# Mutations in a minibinder against Arp2/3 complex subunit 5

The target is actin-related protein 2/3 complex subunit 5 from Basidiomycota.

Target sequence: MSEYAFRKIDIDALDEDVLLPSDLFDPDPRGPDGALADAKRKSTDVRNLVSKGDIAGALNSILTDPPYGDGVDEAKKLTTSALLLILNSTRAAEIPGILKGLGPDQQDHLMAYLYKGMAALGHGQDVSGSVLLTWHEKLTEVAGVGCIVRVMTDRRIL

Starting binder sequence: SIEEILDELLIILKSGTDPEELLIVARDSLRRVLSMLDRGASVSEAERERIYIKLFASVGIFAVKARKSPSISPDDIEDVRSLAERIIEKLPSQ

Predicted starting complex, target first:
Amino acid sequence: MSEYAFRKIDIDALDEDVLLPSDLFDPDPRGPDGALADAKRKSTDVRNLVSKGDIAGALNSILTDPPYGDGVDEAKKLTTSALLLILNSTRAAEIPGILKGLGPDQQDHLMAYLYKGMAALGHGQDVSGSVLLTWHEKLTEVAGVGCIVRVMTDRRIL
Amino acid sequence: SIEEILDELLIILKSGTDPEELLIVARDSLRRVLSMLDRGASVSEAERERIYIKLFASVGIFAVKARKSPSISPDDIEDVRSLAERIIEKLPSQ
């Protein structure tokens, strides 16, 4: 709910002609079943990689082709849970080196997940505000404040 | 209001070039937010989400600018981070 507030304000303020839904969101080319199957595989891979201490591999997997778009809510839940597991499983000292290994698109996807996690604070999720703040601070340092601007203006929802 | 304090802080952080001045303003702004929360300021769920976003952005922008300056110690940056953590802990859940 809250993640839509900023995007609705921009749309309503700029144009009396309402954009069609198809103009705002591209369908996931994997389809709903394909997106879910991919999310399940990535969730399993992440748990295995984290158990082996391969945080960079886990992030690379979950931040590749994440499930934006309508109609893939279960895939979104699975990938968000896997992402939060990674955040909780990473030593703070290792974060900067791991983030530098991510591509620019992956850094933006991670920032979007951090803001999704912030919106869920106080709703019983498994990650604390302190963990989210740590990752957000380190990611901002590595990726620059432009990353924040791009994510805050992105119409797509994870 | 808490949002107004953070909005003013963000304007200063985005435009400011003096890291020592930014440190003072960041500390003062976050302490003011904490004081309001300690006195029981009412925060709706929608306000809480906007406050988190603005708070995290404030810390990120400050940290980037502060780390470029030799006059700002890591302890000073940690002070700002600690204030933000305390605000997160005191924001009401729904």
């Amino acid at each position: 709910m809250s993640e839509y507030a900023f995007r609705k304000i921009d749309i309503d303020a700029l144009d009396e002609d309402v954009l069609l839904p198809s103009d705002l969101f591209d369908p996931d080319p994997r389809g709903p079943d394909g997106a879910l199957a991919d999310a399940k595989r990535k969730s399993t891979d992440v748990r295995n990689l984290v158990s082996k201490g391969d945080i960079a591999g886990a992030l690379n997997s979950i931040l590749t082709d994440p499930p934006y778009g309508d109609g893939v809510d279960e895939a979104k839940k699975l990938t968000t849970s896997a992402l939060l597991l990674i955040l909780n499983s990473t030593r703070a000292a290792e974060i900067p080196g791991i983030l530098k290994g991510l591509g620019p698109d992956q850094q933006d996807h991670l920032m979007a997940y951090l803001y999704k996690g912030m919106a869920a604070l106080g709703h019983g999720q498994d990650v604390s505000g302190s963990v989210l703040l740590t990752w957000h601070e380190k990611l901002t340092e590595v990726a620059g404040v432009g990353c924040i601007v791009r994510v805050m203006t992105d119409r797509r929802i994870l | 209001s808490i949002e107004e304090i953070l909005d003013e802080l963000l304007i200063i952080l985005k435009s400011g070039t003096d890291p020592e001045e930014l440190l003072i303003v960041a500390r003062d702004s976050l302490r003011r937010v904490l004081s309001m929360l300690d006195r029981g300021a009412s925060v709706s769920e929608a306000e809480r989400e906007r406050i988190y976003i603005k708070l995290f952005a404030s810390v990120g922008i400050f940290a980037v600018k502060a780390r470029k300056s030799p006059s700002i110690s890591p302890d000073d940056i940690e002070d700002v981070r600690s204030l933000a953590e305390r605000i997160i802990e005191k924001l009401p859940s729904q």

All structures and binding outcomes here are computational predictions, and none has been measured.

## 1. Phe56Lys + Ala57Val

Both mutations lie in binder helix 3. The starting design, the initial baseline, has no reliable bound model, so its contacts are unknown. The pair is predicted to weaken binding, and the mutant's placement is too uncertain to show why.

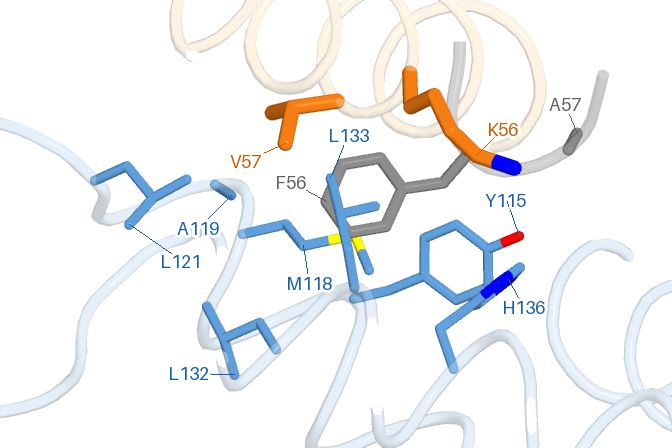
Phe56Lys + Ala57Val with target Tyr115, Met118 and His136; old side chains are gray, new ones orange and target residues blue. Dashes in these pictures mark polar contacts in a single prediction; the text goes by what most predictions agree on, which may be fewer bonds.

## 2. Phe56Leu + Arg67Leu

Leucine replaces an aromatic ring and a positive charge in helix 3, neither with known partners. This is predicted to be damaging, and the binding mode stays unresolved.

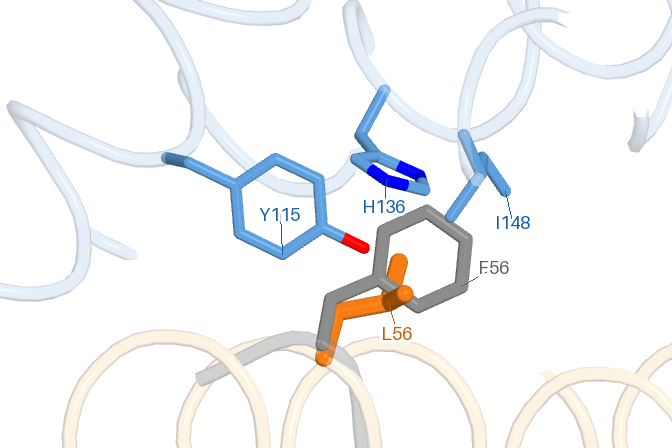
Phe56Leu with target Tyr115, His136 and Ile148, the old binder overlaid on the new pose.

## 3. Glu49Trp + Phe56Thr

Helix 3, its contacts still undefined, gains a bulky ring at 49 and loses one at 56. The mutant is predicted to diminish binding and offers no dependable interface to interpret.

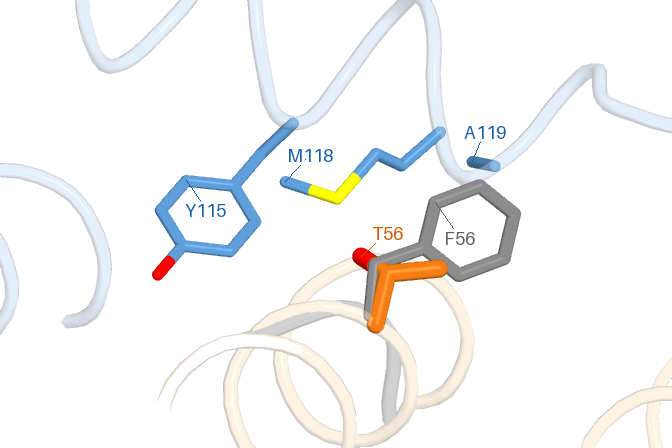
Phe56Thr with target Tyr115, Met118 and Ala119, the old binder overlaid on the new pose.

## 4. Ile53Leu + Ala57Arg + Ile61Val

Two conservative swaps accompany a new positive charge in helix 3, all at sites without assigned contacts. Together they are predicted to weaken binding. Docking remains uncertain, and no single mutation can be blamed.

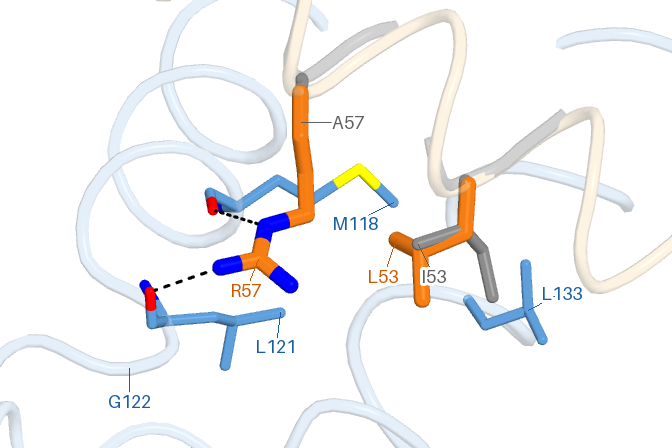
Ile53Leu + Ala57Arg with target Met118, Leu121 and Leu133, the old binder overlaid on the new pose.

## 5. Phe56Gln + Arg81Thr

Neutral polar residues replace Phe56 in helix 3 and Arg81 in helix 4, whose partners are undetermined. The combination is predicted to be damaging, again without a trustworthy complex to explain it.

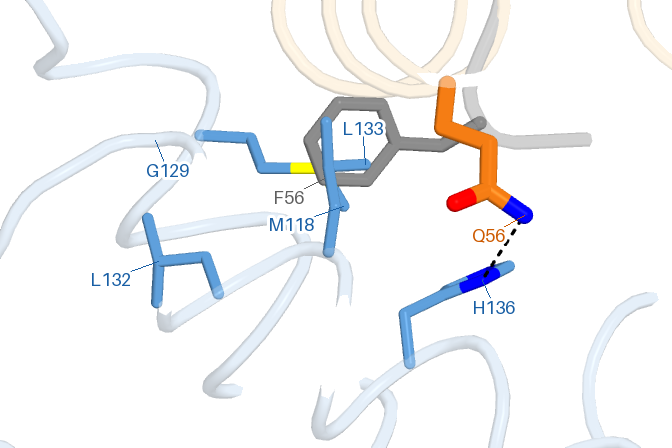
Phe56Gln with target Met118, Leu132, Leu133 and His136.

## 6. Gln94Glu

The binder's C-terminal loop residue, with no established contacts, becomes acidic. The mutation is predicted to be tolerated, but the binding mode is no clearer and the baseline stays.

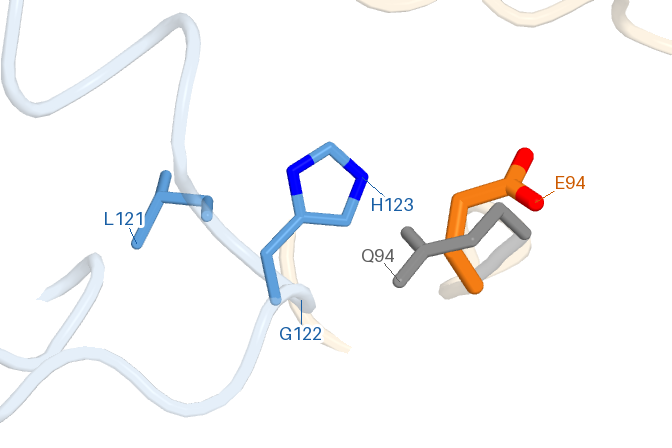
Gln94Glu with target Leu121, Gly122 and His123.

## 7. Lys65Glu

This mutation reverses a charge in helix 3, where the lysine's contacts are unknown. It is predicted to strengthen binding and becomes the baseline. The binder now adopts a defined pose, yet Glu65 has no persistent target partner. The effect may be indirect, perhaps through the binder's charge balance.

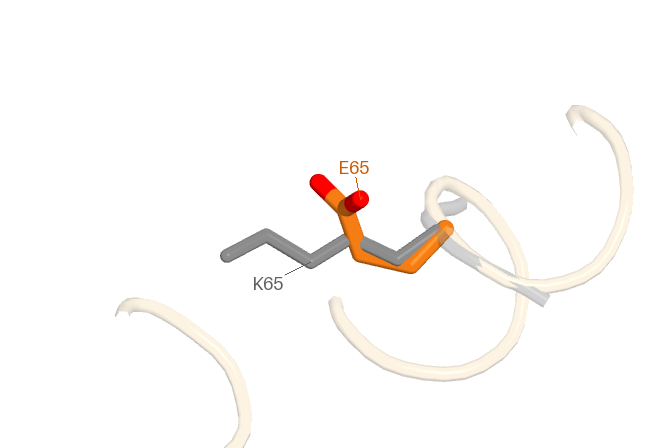
Lys65Glu, with no target residue close enough to draw.

## 8. Phe56Met + Gln94Thr

In the baseline, Phe56 rests against target Met118, Leu132, Leu133 and His136 and forms a backbone hydrogen bond with His136. Gln94 makes no lasting contact.

The pair is predicted to boost binding greatly and is carried forward. Met56 keeps those interactions and adds target Leu114 and Tyr115, while Thr94 grazes target Gly122. Binder Ile88 gains target Met118, binder Val59 loses target Leu133, and binder Arg81 is no longer near the like-charged target Lys138. Flexible methionine may fit this hydrophobic patch better than a rigid ring, although its effect is not isolated.

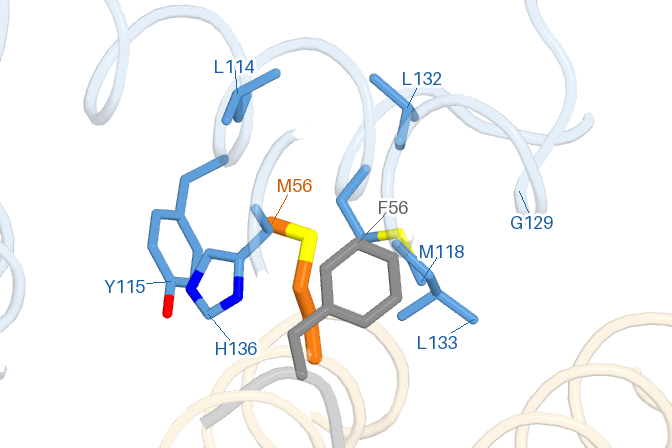
Phe56Met with target Leu114, Tyr115, Met118, Leu132, Leu133 and His136.

## 9. Ile77Val + Ser93Ala + Thr94Leu

Ile77 in helix 4 lightly brushes target Glu137, and the tail residues Ser93 and Thr94 brush target Gly122. The mutant is predicted to diminish binding sharply.

Val77 keeps its marginal contact, but the tail disengages. Binder Arg48 loses its hydrogen bond to the target Leu121 backbone, and binder Arg67 its salt bridge with target Glu137. These remote losses may account for the decline.

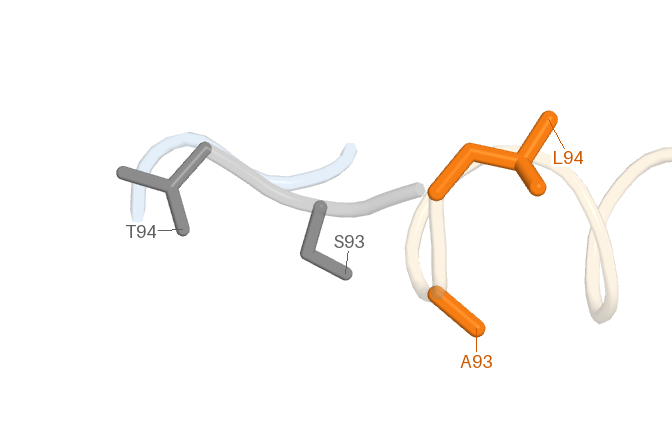
Thr94Leu + Ser93Ala, the old binder overlaid on the new pose, with no target residue close enough to draw.

## 10. Arg48Tyr + Ile53Val + Arg81Pro

Arg48, in helix 3, hydrogen-bonds to target His123 and the Leu121 backbone. Ile53 meets target Phe6, Tyr115, Ala119 and Met152. Arg81 lies against target Leu133 and pairs with Glu137.

The mutations are predicted to be severely damaging, and the pose becomes unreliable. Removing both arginines probably costs polar anchors, and proline may also distort helix 4.

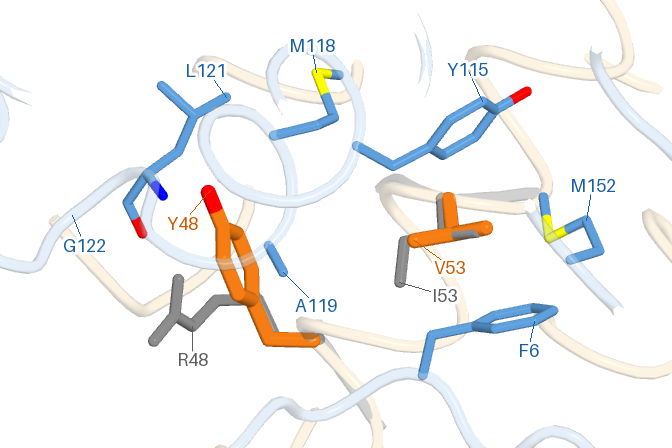
Ile53Val + Arg48Tyr with target Phe6, Tyr115, Ala119 and Leu121, the mutant overlaid on the earlier pose.

## 11. Ile77Met + Ile88Leu

In helix 4, Ile77 skims target Glu137, while Ile88 sits against target Met118 and Leu133. The pair is predicted to weaken binding substantially. No dependable pose survives, so the cause is unclear, though side-chain shape may matter at either site.

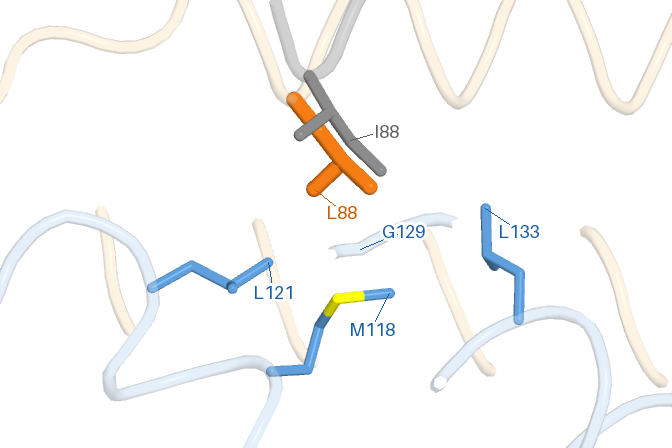
Ile88Leu with target Met118, Leu121 and Leu133.

## 12. Tyr52Phe + Ile53Phe

Tyr52, in helix 3, contacts target Met118 and Leu121, and Ile53 contacts target Phe6, Tyr115, Ala119 and Met152. This mutant is predicted to be highly damaging.

The binder shifts, leaving Phe52 with target Met118 alone and Phe53 with target Tyr115 and Met152. A ring at 53 may be too bulky for the original seating.

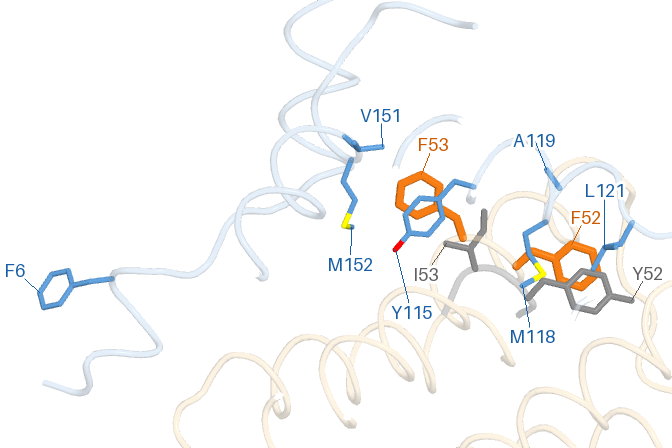
Ile53Phe + Tyr52Phe with target Tyr115, Met118, Leu121 and Met152.

## 13. Tyr52Leu + Gly60Ser + Pro70Gly

Tyr52 touches target Met118 and Leu121, and Gly60, further along helix 3, only just reaches target His136 and Thr140. Loop residue Pro70 has no stable partner. The combination is predicted to be advantageous and becomes the baseline.

Ser60 nestles against target His136, Glu137 and Thr140, hydrogen-bonding to His136 and the Glu137 backbone. Leu52 retains only target Met118, and Gly70 stays unengaged. Binder Arg81 gains a hydrogen bond to target Ser130. Binder Ile53 loses target Phe6, binder Met56 its backbone hydrogen bond, and binder Arg67 its packing with target Glu141. A small hydroxyl side chain filling a polar gap plausibly explains the gain, but serine is not tested alone.

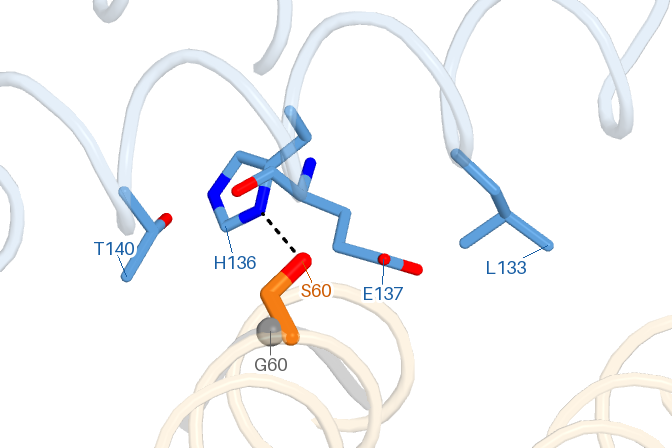
Gly60Ser with target Leu133, His136, Glu137 and Thr140.

## 14. Leu34Ile + Ile53Leu + Lys54Thr

Ile53 now contacts target Tyr115, whereas Leu34 in helix 2 and Lys54 in helix 3 have no steady partners. The mutant is predicted to be tolerated, leaving the baseline unchanged.

Ile34 and Thr54 remain unengaged. Leu53 adds target Met118 and Ala119, possibly offset by binder Arg81 losing its hydrogen bond to target Ser130.

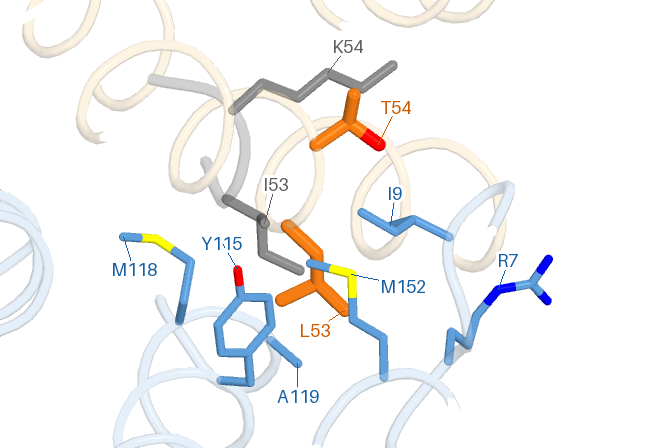
Ile53Leu + Lys54Thr with target Tyr115, Met118, Ala119 and Met152.

## 15. Arg67Val

Arg67, in helix 3, forms a salt bridge with target Glu137. Substituting valine is predicted to diminish binding greatly. The short, uncharged side chain makes no sustained target contact. As the only mutation, it suggests that a long, positive side chain matters beside this acidic patch.

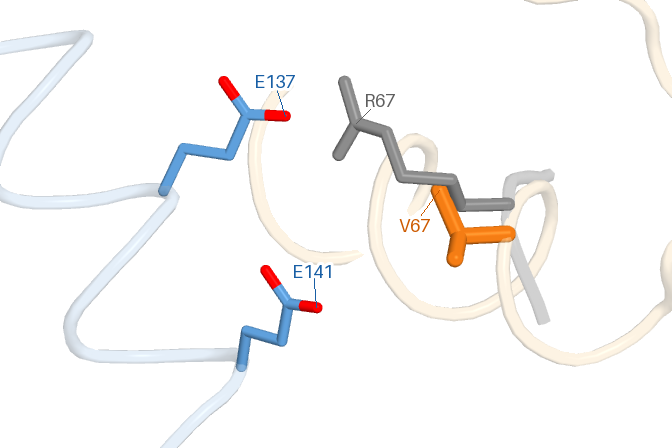
Arg67Val with target Glu137 and Glu141.

## 16. Ile53Leu

Ile53, which leans on target Tyr115, is now mutated alone. The swap is predicted to be neutral and is not retained. Leu53 keeps the same contact, suggesting that either aliphatic shape fits.

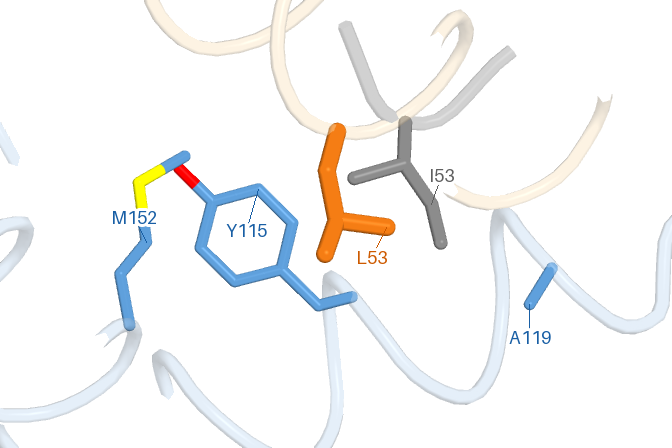
Ile53Leu with target Tyr115, Ala119 and Met152.

## 17. Ile12Leu

Ile12 lies in helix 1, without a consistent target contact. Leucine is predicted to be tolerated, and the baseline stands. It is equally unengaged, as expected for a conservative change outside the interface.

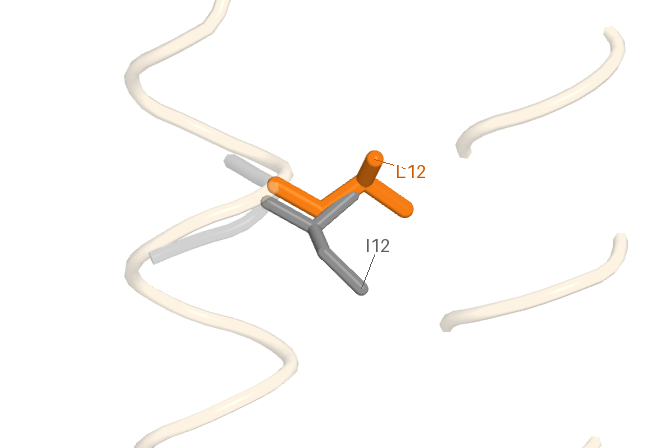
Ile12Leu, with no target residue close enough to draw.

## Final design

Mutant 13 is the best overall, carrying Tyr52Leu + Phe56Met + Gly60Ser + Lys65Glu + Pro70Gly + Gln94Thr. It is predicted to bind far more strongly than the starting design, with a confidently modelled interface.

Final binder sequence: SIEEILDELLIILKSGTDPEELLIVARDSLRRVLSMLDRGASVSEAERERILIKLMASVSIFAVEARKSGSISPDDIEDVRSLAERIIEKLPST

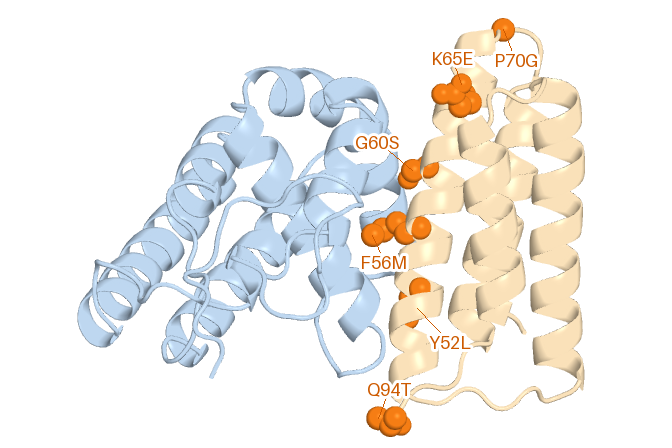
The final complex, with the target pale blue, the binder pale orange and side chains that differ from the start as orange spheres.

## What the predictions favor

Binder helices 3 and 4 carry the interface. The predictions favor flexible, hydrophobic Met56 against target Leu114, Tyr115, Met118, Leu132, Leu133 and His136, supported by Leu52, Ile88 and either isoleucine or leucine at 53. Binder Ile61 extends the hydrophobic contact to target Val145 and Ile148, and binder Val64 covers target Thr140 and Glu141.

Around this core, they favor small, polar Ser60 beside target His136, and positive Arg67 and Arg81 paired with target Glu137. Further hydrogen bonds link binder Glu45 to target His123, Arg48 to the target Leu121 backbone, Arg81 to target Ser130 and Thr134, and Glu85 to target Ser130. Glutamate is preferred to lysine at 65 despite making no steady contact.

The clearest change to avoid is replacing Arg67 with a short, uncharged residue. Removing Arg48 or Arg81, placing a ring at 53, altering Ile77 or Ile88 and making the tail more hydrophobic also appear unfavorable, although each is tested only alongside other mutations.